Mutations at the interface of a nanobody with a GyrI-like protein

The starting design was a 122-residue nanobody modelled against a GyrI-like small molecule binding domain-containing protein from the Terrabacteria group, with its CDR2 lying alongside a target strand. All structures and binding changes described here were computed, and none was measured.

Target sequence: MEFLTIEEGLCVQCMHIGPFDDEPGTIARMDQYLLENGYENDFSKERFHHEIYLSDARRVAPEKWRTVIRHPIK

Starting design: DVQLVESGGGLVQPGGSLRLSCAASGFTFSSYIMGWFRQAPGKEREFIGAINPTGSSRWYAYSEKGRFTISRDNSKNTLYLQMNSLRPEDTAVYYCAALRGEEPREDFFAYWGQGTLVTVSS

Numbering is sequential along each chain and follows no antibody scheme. Binder S56, R58 and Y60 formed backbone-to-backbone hydrogen bonds with target Y53, E51 and H49, respectively. Side chains covered this pairing: binder S57 hydrogen-bonded to target H50, R58 lay against target Y53, and W59 rested on target I6, F48 and H50. In the framework, F47 met target F48 and Y62 met target F43, while salt bridges joined E44 to target K45 and K65 to target E23 and E51. From CDR3, P104 touched target I6.

In trial 1, the binder mutations S56K+R58E made predicted binding worse. Both original residues paired with the target strand, and the variant could not be placed reliably. Glutamate at 58 may have been repelled by target E51, although its effect was not separated from that of S56K.

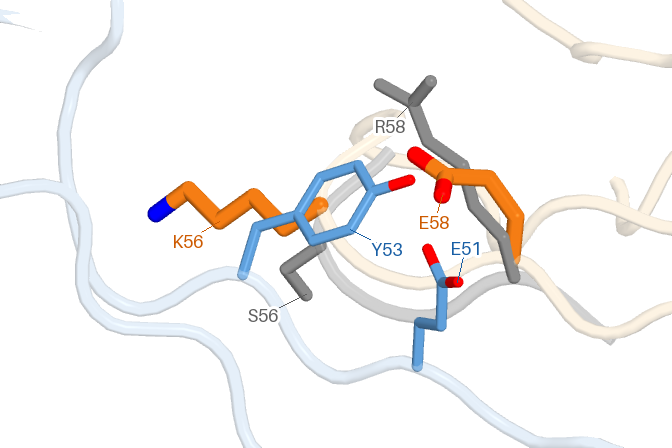
S56K+R58E overlaid on the earlier pose, with old side chains in gray, new ones in orange, and target E51 and Y53 in blue. Dashes in these pictures mark polar contacts in a single prediction; the text counts only contacts that most of the models share.

For S31F+S57N+W59Q in trial 2, predicted binding was down. S31 in CDR1 had made no stable contact, whereas S57 and W59 both engaged target H50. No dependable pose emerged, but removing the broad tryptophan ring from target F48 and H50 was a plausible cost.

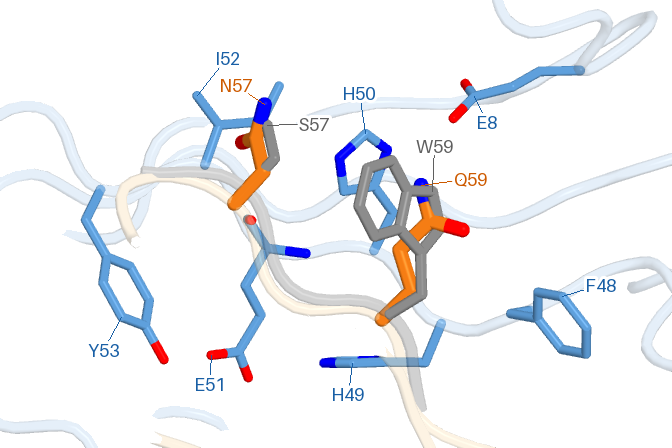
S57N+W59Q overlaid on the earlier pose, near target F48, H50 and I52.

With S31R+S57Y+R58I in trial 3, the computed affinity fell, and the starting design remained the best so far. The variant's placement was uncertain. Tyrosine may have been too bulky for the serine's place beside target H50, and branched isoleucine may have fitted target Y53 less well than arginine.

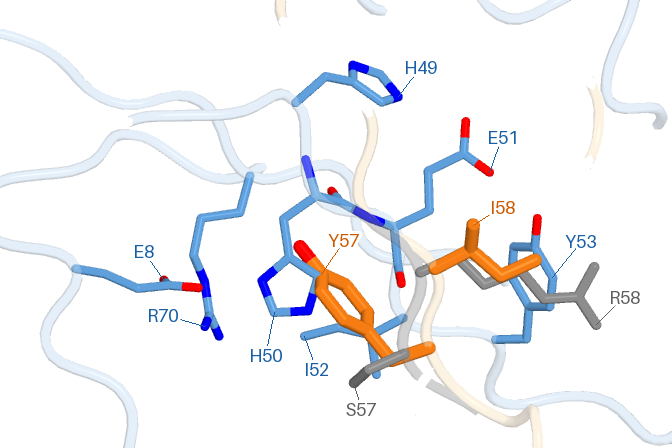
S57Y+R58I overlaid on the earlier pose, near target H50, E51 and Y53.

The P53G+R58K+R105K variant of trial 4 was a stronger predicted binder than the starting design and was carried forward. K58 kept the backbone bond to target E51 and the packing against target Y53. K105 reached target I6, where arginine had made no lasting contact, and binder position 53 stayed off the interface. The gain could have come from the new CDR3 contact or from a more flexible CDR2.

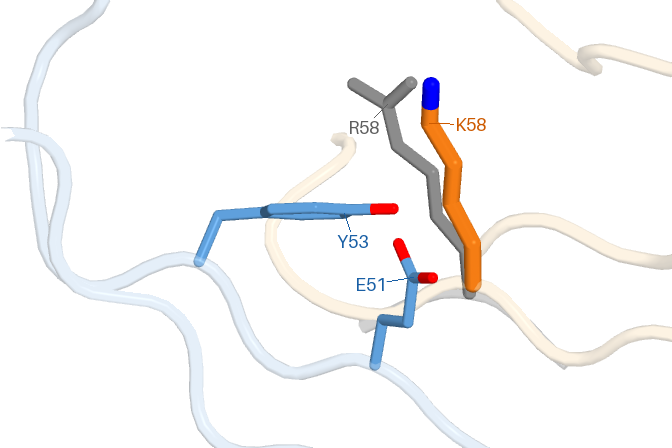
R58K beside target E51 and Y53.

Versus the best design so far, K58H+K105R+E106K in trial 5 was predicted to bind far worse. Binder E106 had sat near the like-charged target E46, so reversing its charge might have helped. However, the variant also replaced the lysines touching target Y53 and I6, and it gave no reliable pose from which to assign the loss.

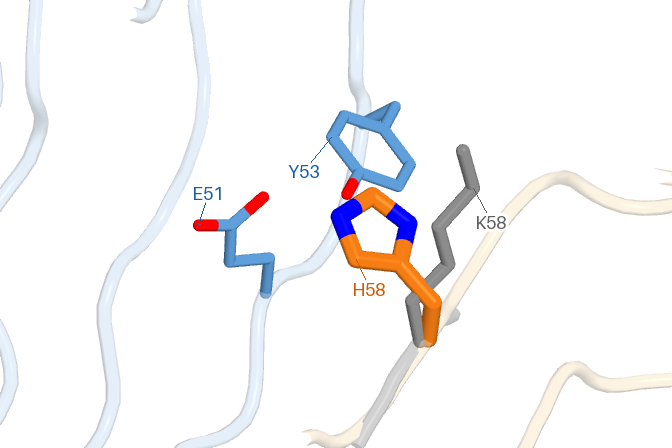
K58H overlaid on the earlier pose, beside target E51 and Y53.

In trial 6, G55R+S57N+R100E made modelled binding far better, and all three mutations were kept. N57 retained the hydrogen bond to target H50 but packed against target I52 instead of H50. Position 55 still only grazed target Y53, and position 100 remained out of contact. The longer amide may have spanned the strand better than serine, but it was not tested alone, and it had also been part of the unsuccessful combination in trial 2.

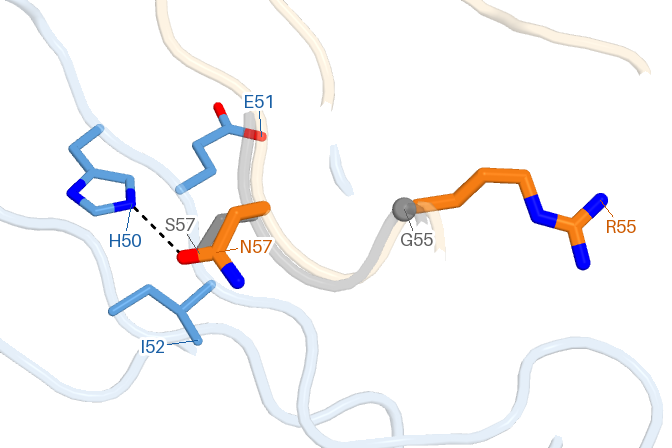
G55R+S57N with target H50, E51 and I52.

The prediction for S56Y+K58W+E103R in trial 7 was that binding went sharply down. Large aromatics replaced residues paired with target Y53 and E51, and arginine replaced a glutamate that had hydrogen-bonded to the backbone of target E7. Crowding along the strand was a possible cause, though the modelled complex was too uncertain to confirm it.

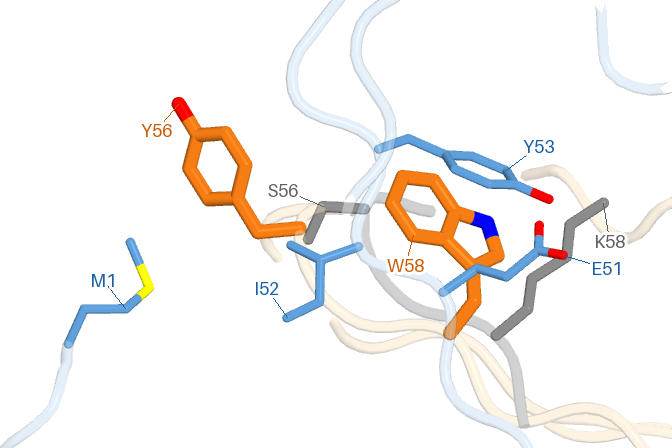
S56Y+K58W with target M1, E51, I52 and Y53.

With K58N+E103T in trial 8, the predicted affinity dropped. N58 preserved the contacts with target E51 and Y53, and binder N57 gained packing against target H50, but T103 lost hold of target E7. Either that loss or the removal of a positive charge near target E51 could have contributed.

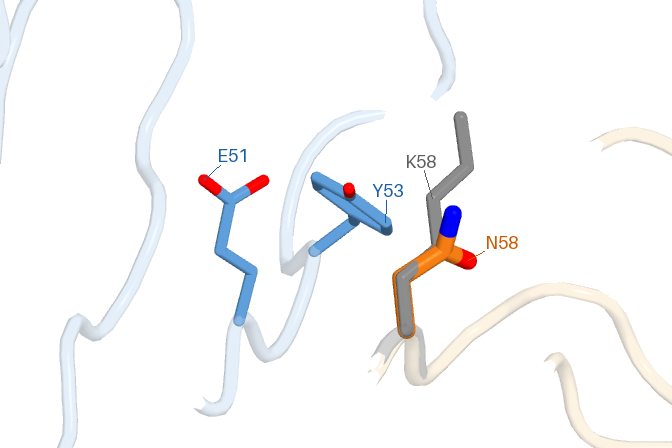
K58N beside target E51 and Y53.

Set against the best design so far, the W59S+E103K+P104F variant of trial 9 was a far weaker predicted binder. W59 and P104 had both leaned on target F48, with W59 also packing against and hydrogen-bonding to target H50, while E103 had held target E7. No trustworthy pose was obtained. As in trial 2, a smaller polar residue at 59 probably could not replace the tryptophan's surface.

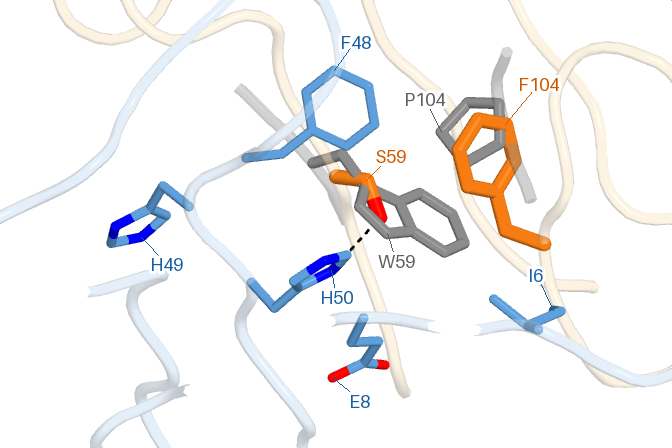
W59S+P104F near target I6, F48 and H50.

Compared with the same design, N57E+W59V+E103D in trial 10 was computed to bind far worse. E57 kept the contacts with target H50 and I52. V59 still touched target F48 and H50 but lost the hydrogen bond, which a valine side chain cannot make. D103 no longer reached target E7, the pose shifted, and binder Y62 came away from target H49. Hydrophobic character alone may therefore have been insufficient at 59.

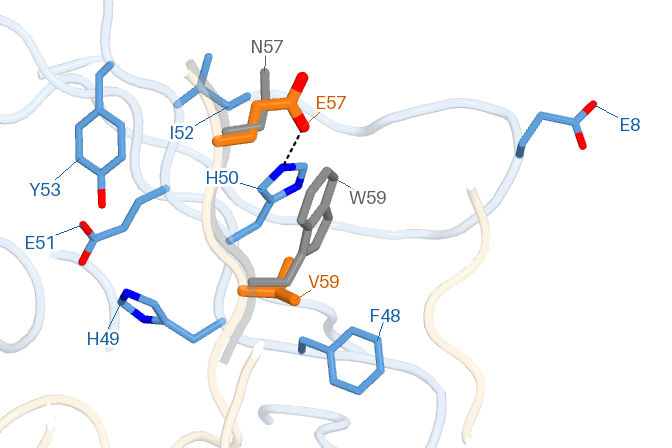
N57E+W59V near target F48, H49, H50 and I52.

In trial 11, S56T+N57S+K105D weakened predicted binding. T56 maintained the backbone bond to target Y53, while S57 kept its hydrogen bond but packed against target H50 in place of I52. D105 lost the lysine's marginal contact with target E7. The result was consistent with a benefit from reaching target I52, although an added negative charge near acidic target residues could also have hurt.

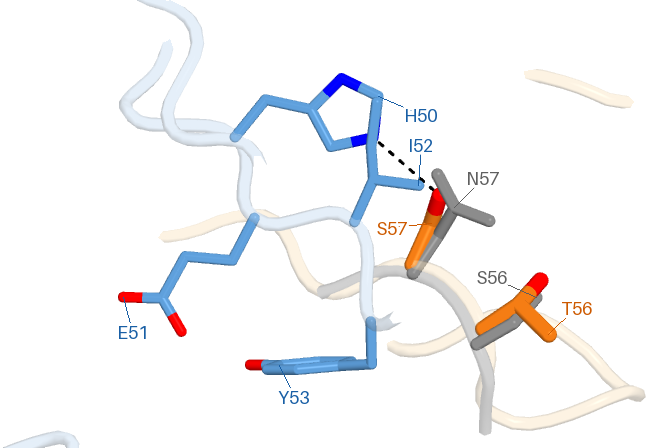
S56T+N57S along target H50, E51, I52 and Y53.

For R55F+N57T+K58E in trial 12, computed binding was down by a large margin. The replaced residues had lain along the target strand from H50 to Y53, and the variant had no well-defined placement. As in trial 1, glutamate at 58 may have been poorly suited to the neighbourhood of target E51.

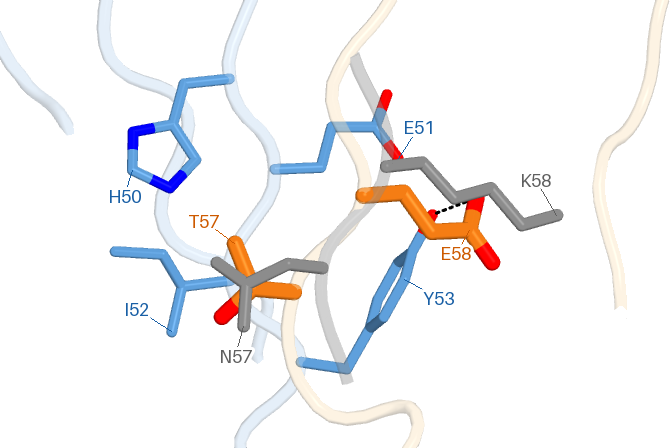
N57T+K58E along target H50, E51, I52 and Y53.

With K58Y+E103R+P104V in trial 13, the expected affinity declined. Y58 retained the contacts with target E51 and Y53, V104 still met target F48, and R103 only brushed target E7. These modest contact changes did not clearly explain the decline.

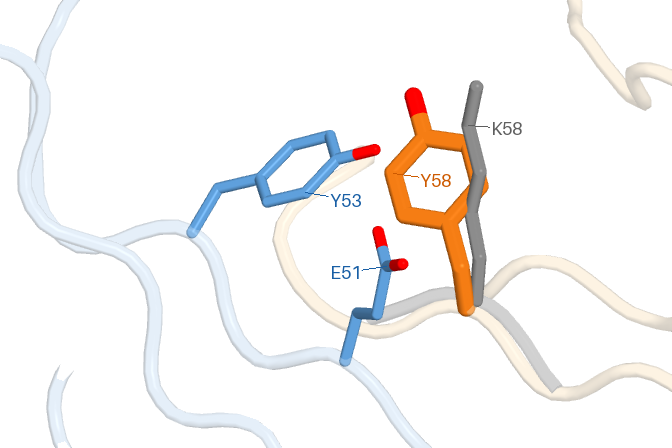
K58Y beside target E51 and Y53.

The N57T+K58Y variant of trial 14 was a far weaker predicted binder than the best design so far, still that of trial 6. It could not be positioned with confidence. Because Y58 had been compatible with strand pairing in trial 13, suspicion fell on T57, whose branched side chain may have fitted poorly by target H50 and I52. The other differences between the two variants left this unproven.

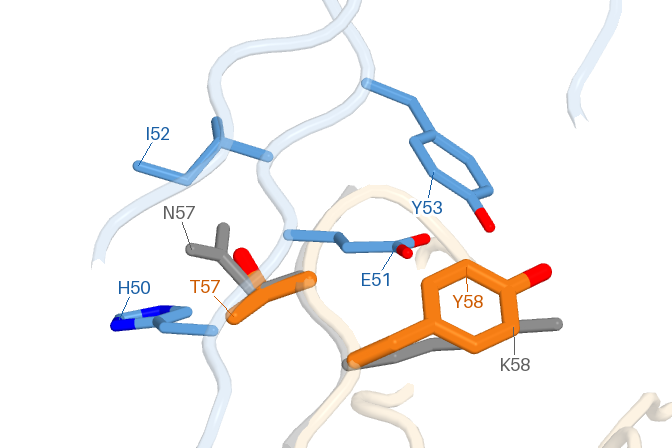
N57T+K58Y along target H50, E51, I52 and Y53.

Versus the best design so far, I33L+E103N+F109Y in trial 15 was predicted to bind better and was carried forward. Positions 33 and 109 made no persistent target contact before or after, and N103 gave up the interaction with target E7. The contacts did not explain the gain. It did suggest that holding target E7 was dispensable, so losing that contact was a doubtful explanation for trials 8, 10 and 13.

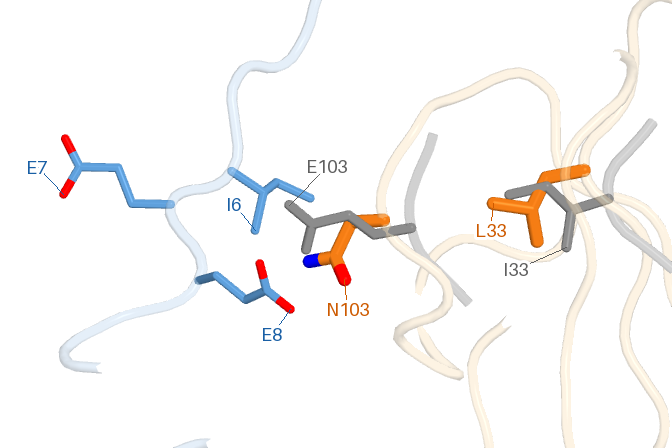
I33L+E103N with target I6, E7 and E8.

In trial 16, K58R+L99Q improved predicted binding, and both mutations were kept. R58 preserved the backbone bond to target E51 and the packing against target Y53, and added a hydrogen bond to that tyrosine. Q99, like the leucine, stayed off the target, while binder K105 gained contact with target E46. Arginine's flat, donor-rich guanidinium group plausibly suited the tyrosine, although it had not made this hydrogen bond in the starting design.

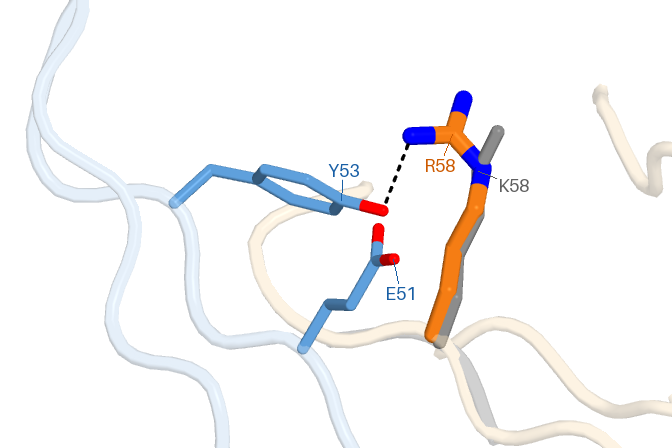
K58R beside target E51 and Y53.

The design from trial 16 was the best overall. It carried I33L+P53G+G55R+S57N+L99Q+R100E+E103N+R105K+F109Y, with position 58 back at its original arginine. It was predicted to bind far better than the starting design, and its interface was modelled with confidence.

Final design: DVQLVESGGGLVQPGGSLRLSCAASGFTFSSYLMGWFRQAPGKEREFIGAINGTRSNRWYAYSEKGRFTISRDNSKNTLYLQMNSLRPEDTAVYYCAAQEGENPKEDFYAYWGQGTLVTVSS

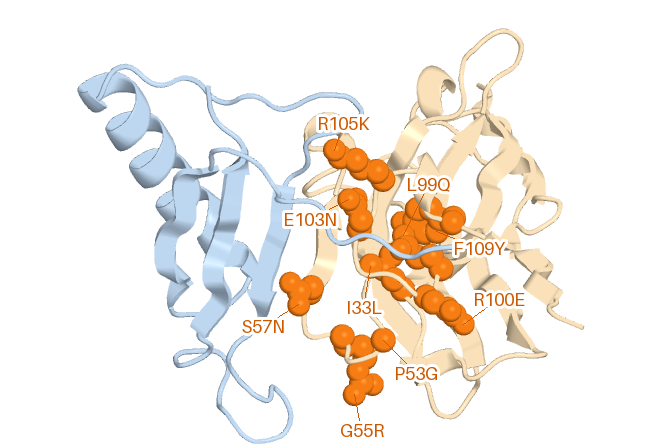
The final complex, with the target in pale blue, the binder in pale orange, and side chains that differ from the start as orange spheres.

Overall, the predictions favored a binder whose positions 56, 58 and 60 paired through the backbone with target Y53, E51 and H49. Along this stretch they favored a small serine at 56, asparagine at 57 to reach target H50 and I52, a long positive side chain at 58 beside target E51 and Y53, and tryptophan at 59 over target F48 and H50. Binder P104 and K105 added packing against target F48 and E46. The framework supplied aromatic contacts through F47, Y60 and Y62 and salt bridges through E44 and K65, although these positions were never varied.

The predictions disfavored replacing binder W59, placing anything tried other than lysine or arginine at 58, and introducing bulky residues at 56 or tyrosine, threonine or glutamate at 57. Because every trial combined mutations, these preferences were inferred from patterns across variants, most consistently at positions 58 and 59.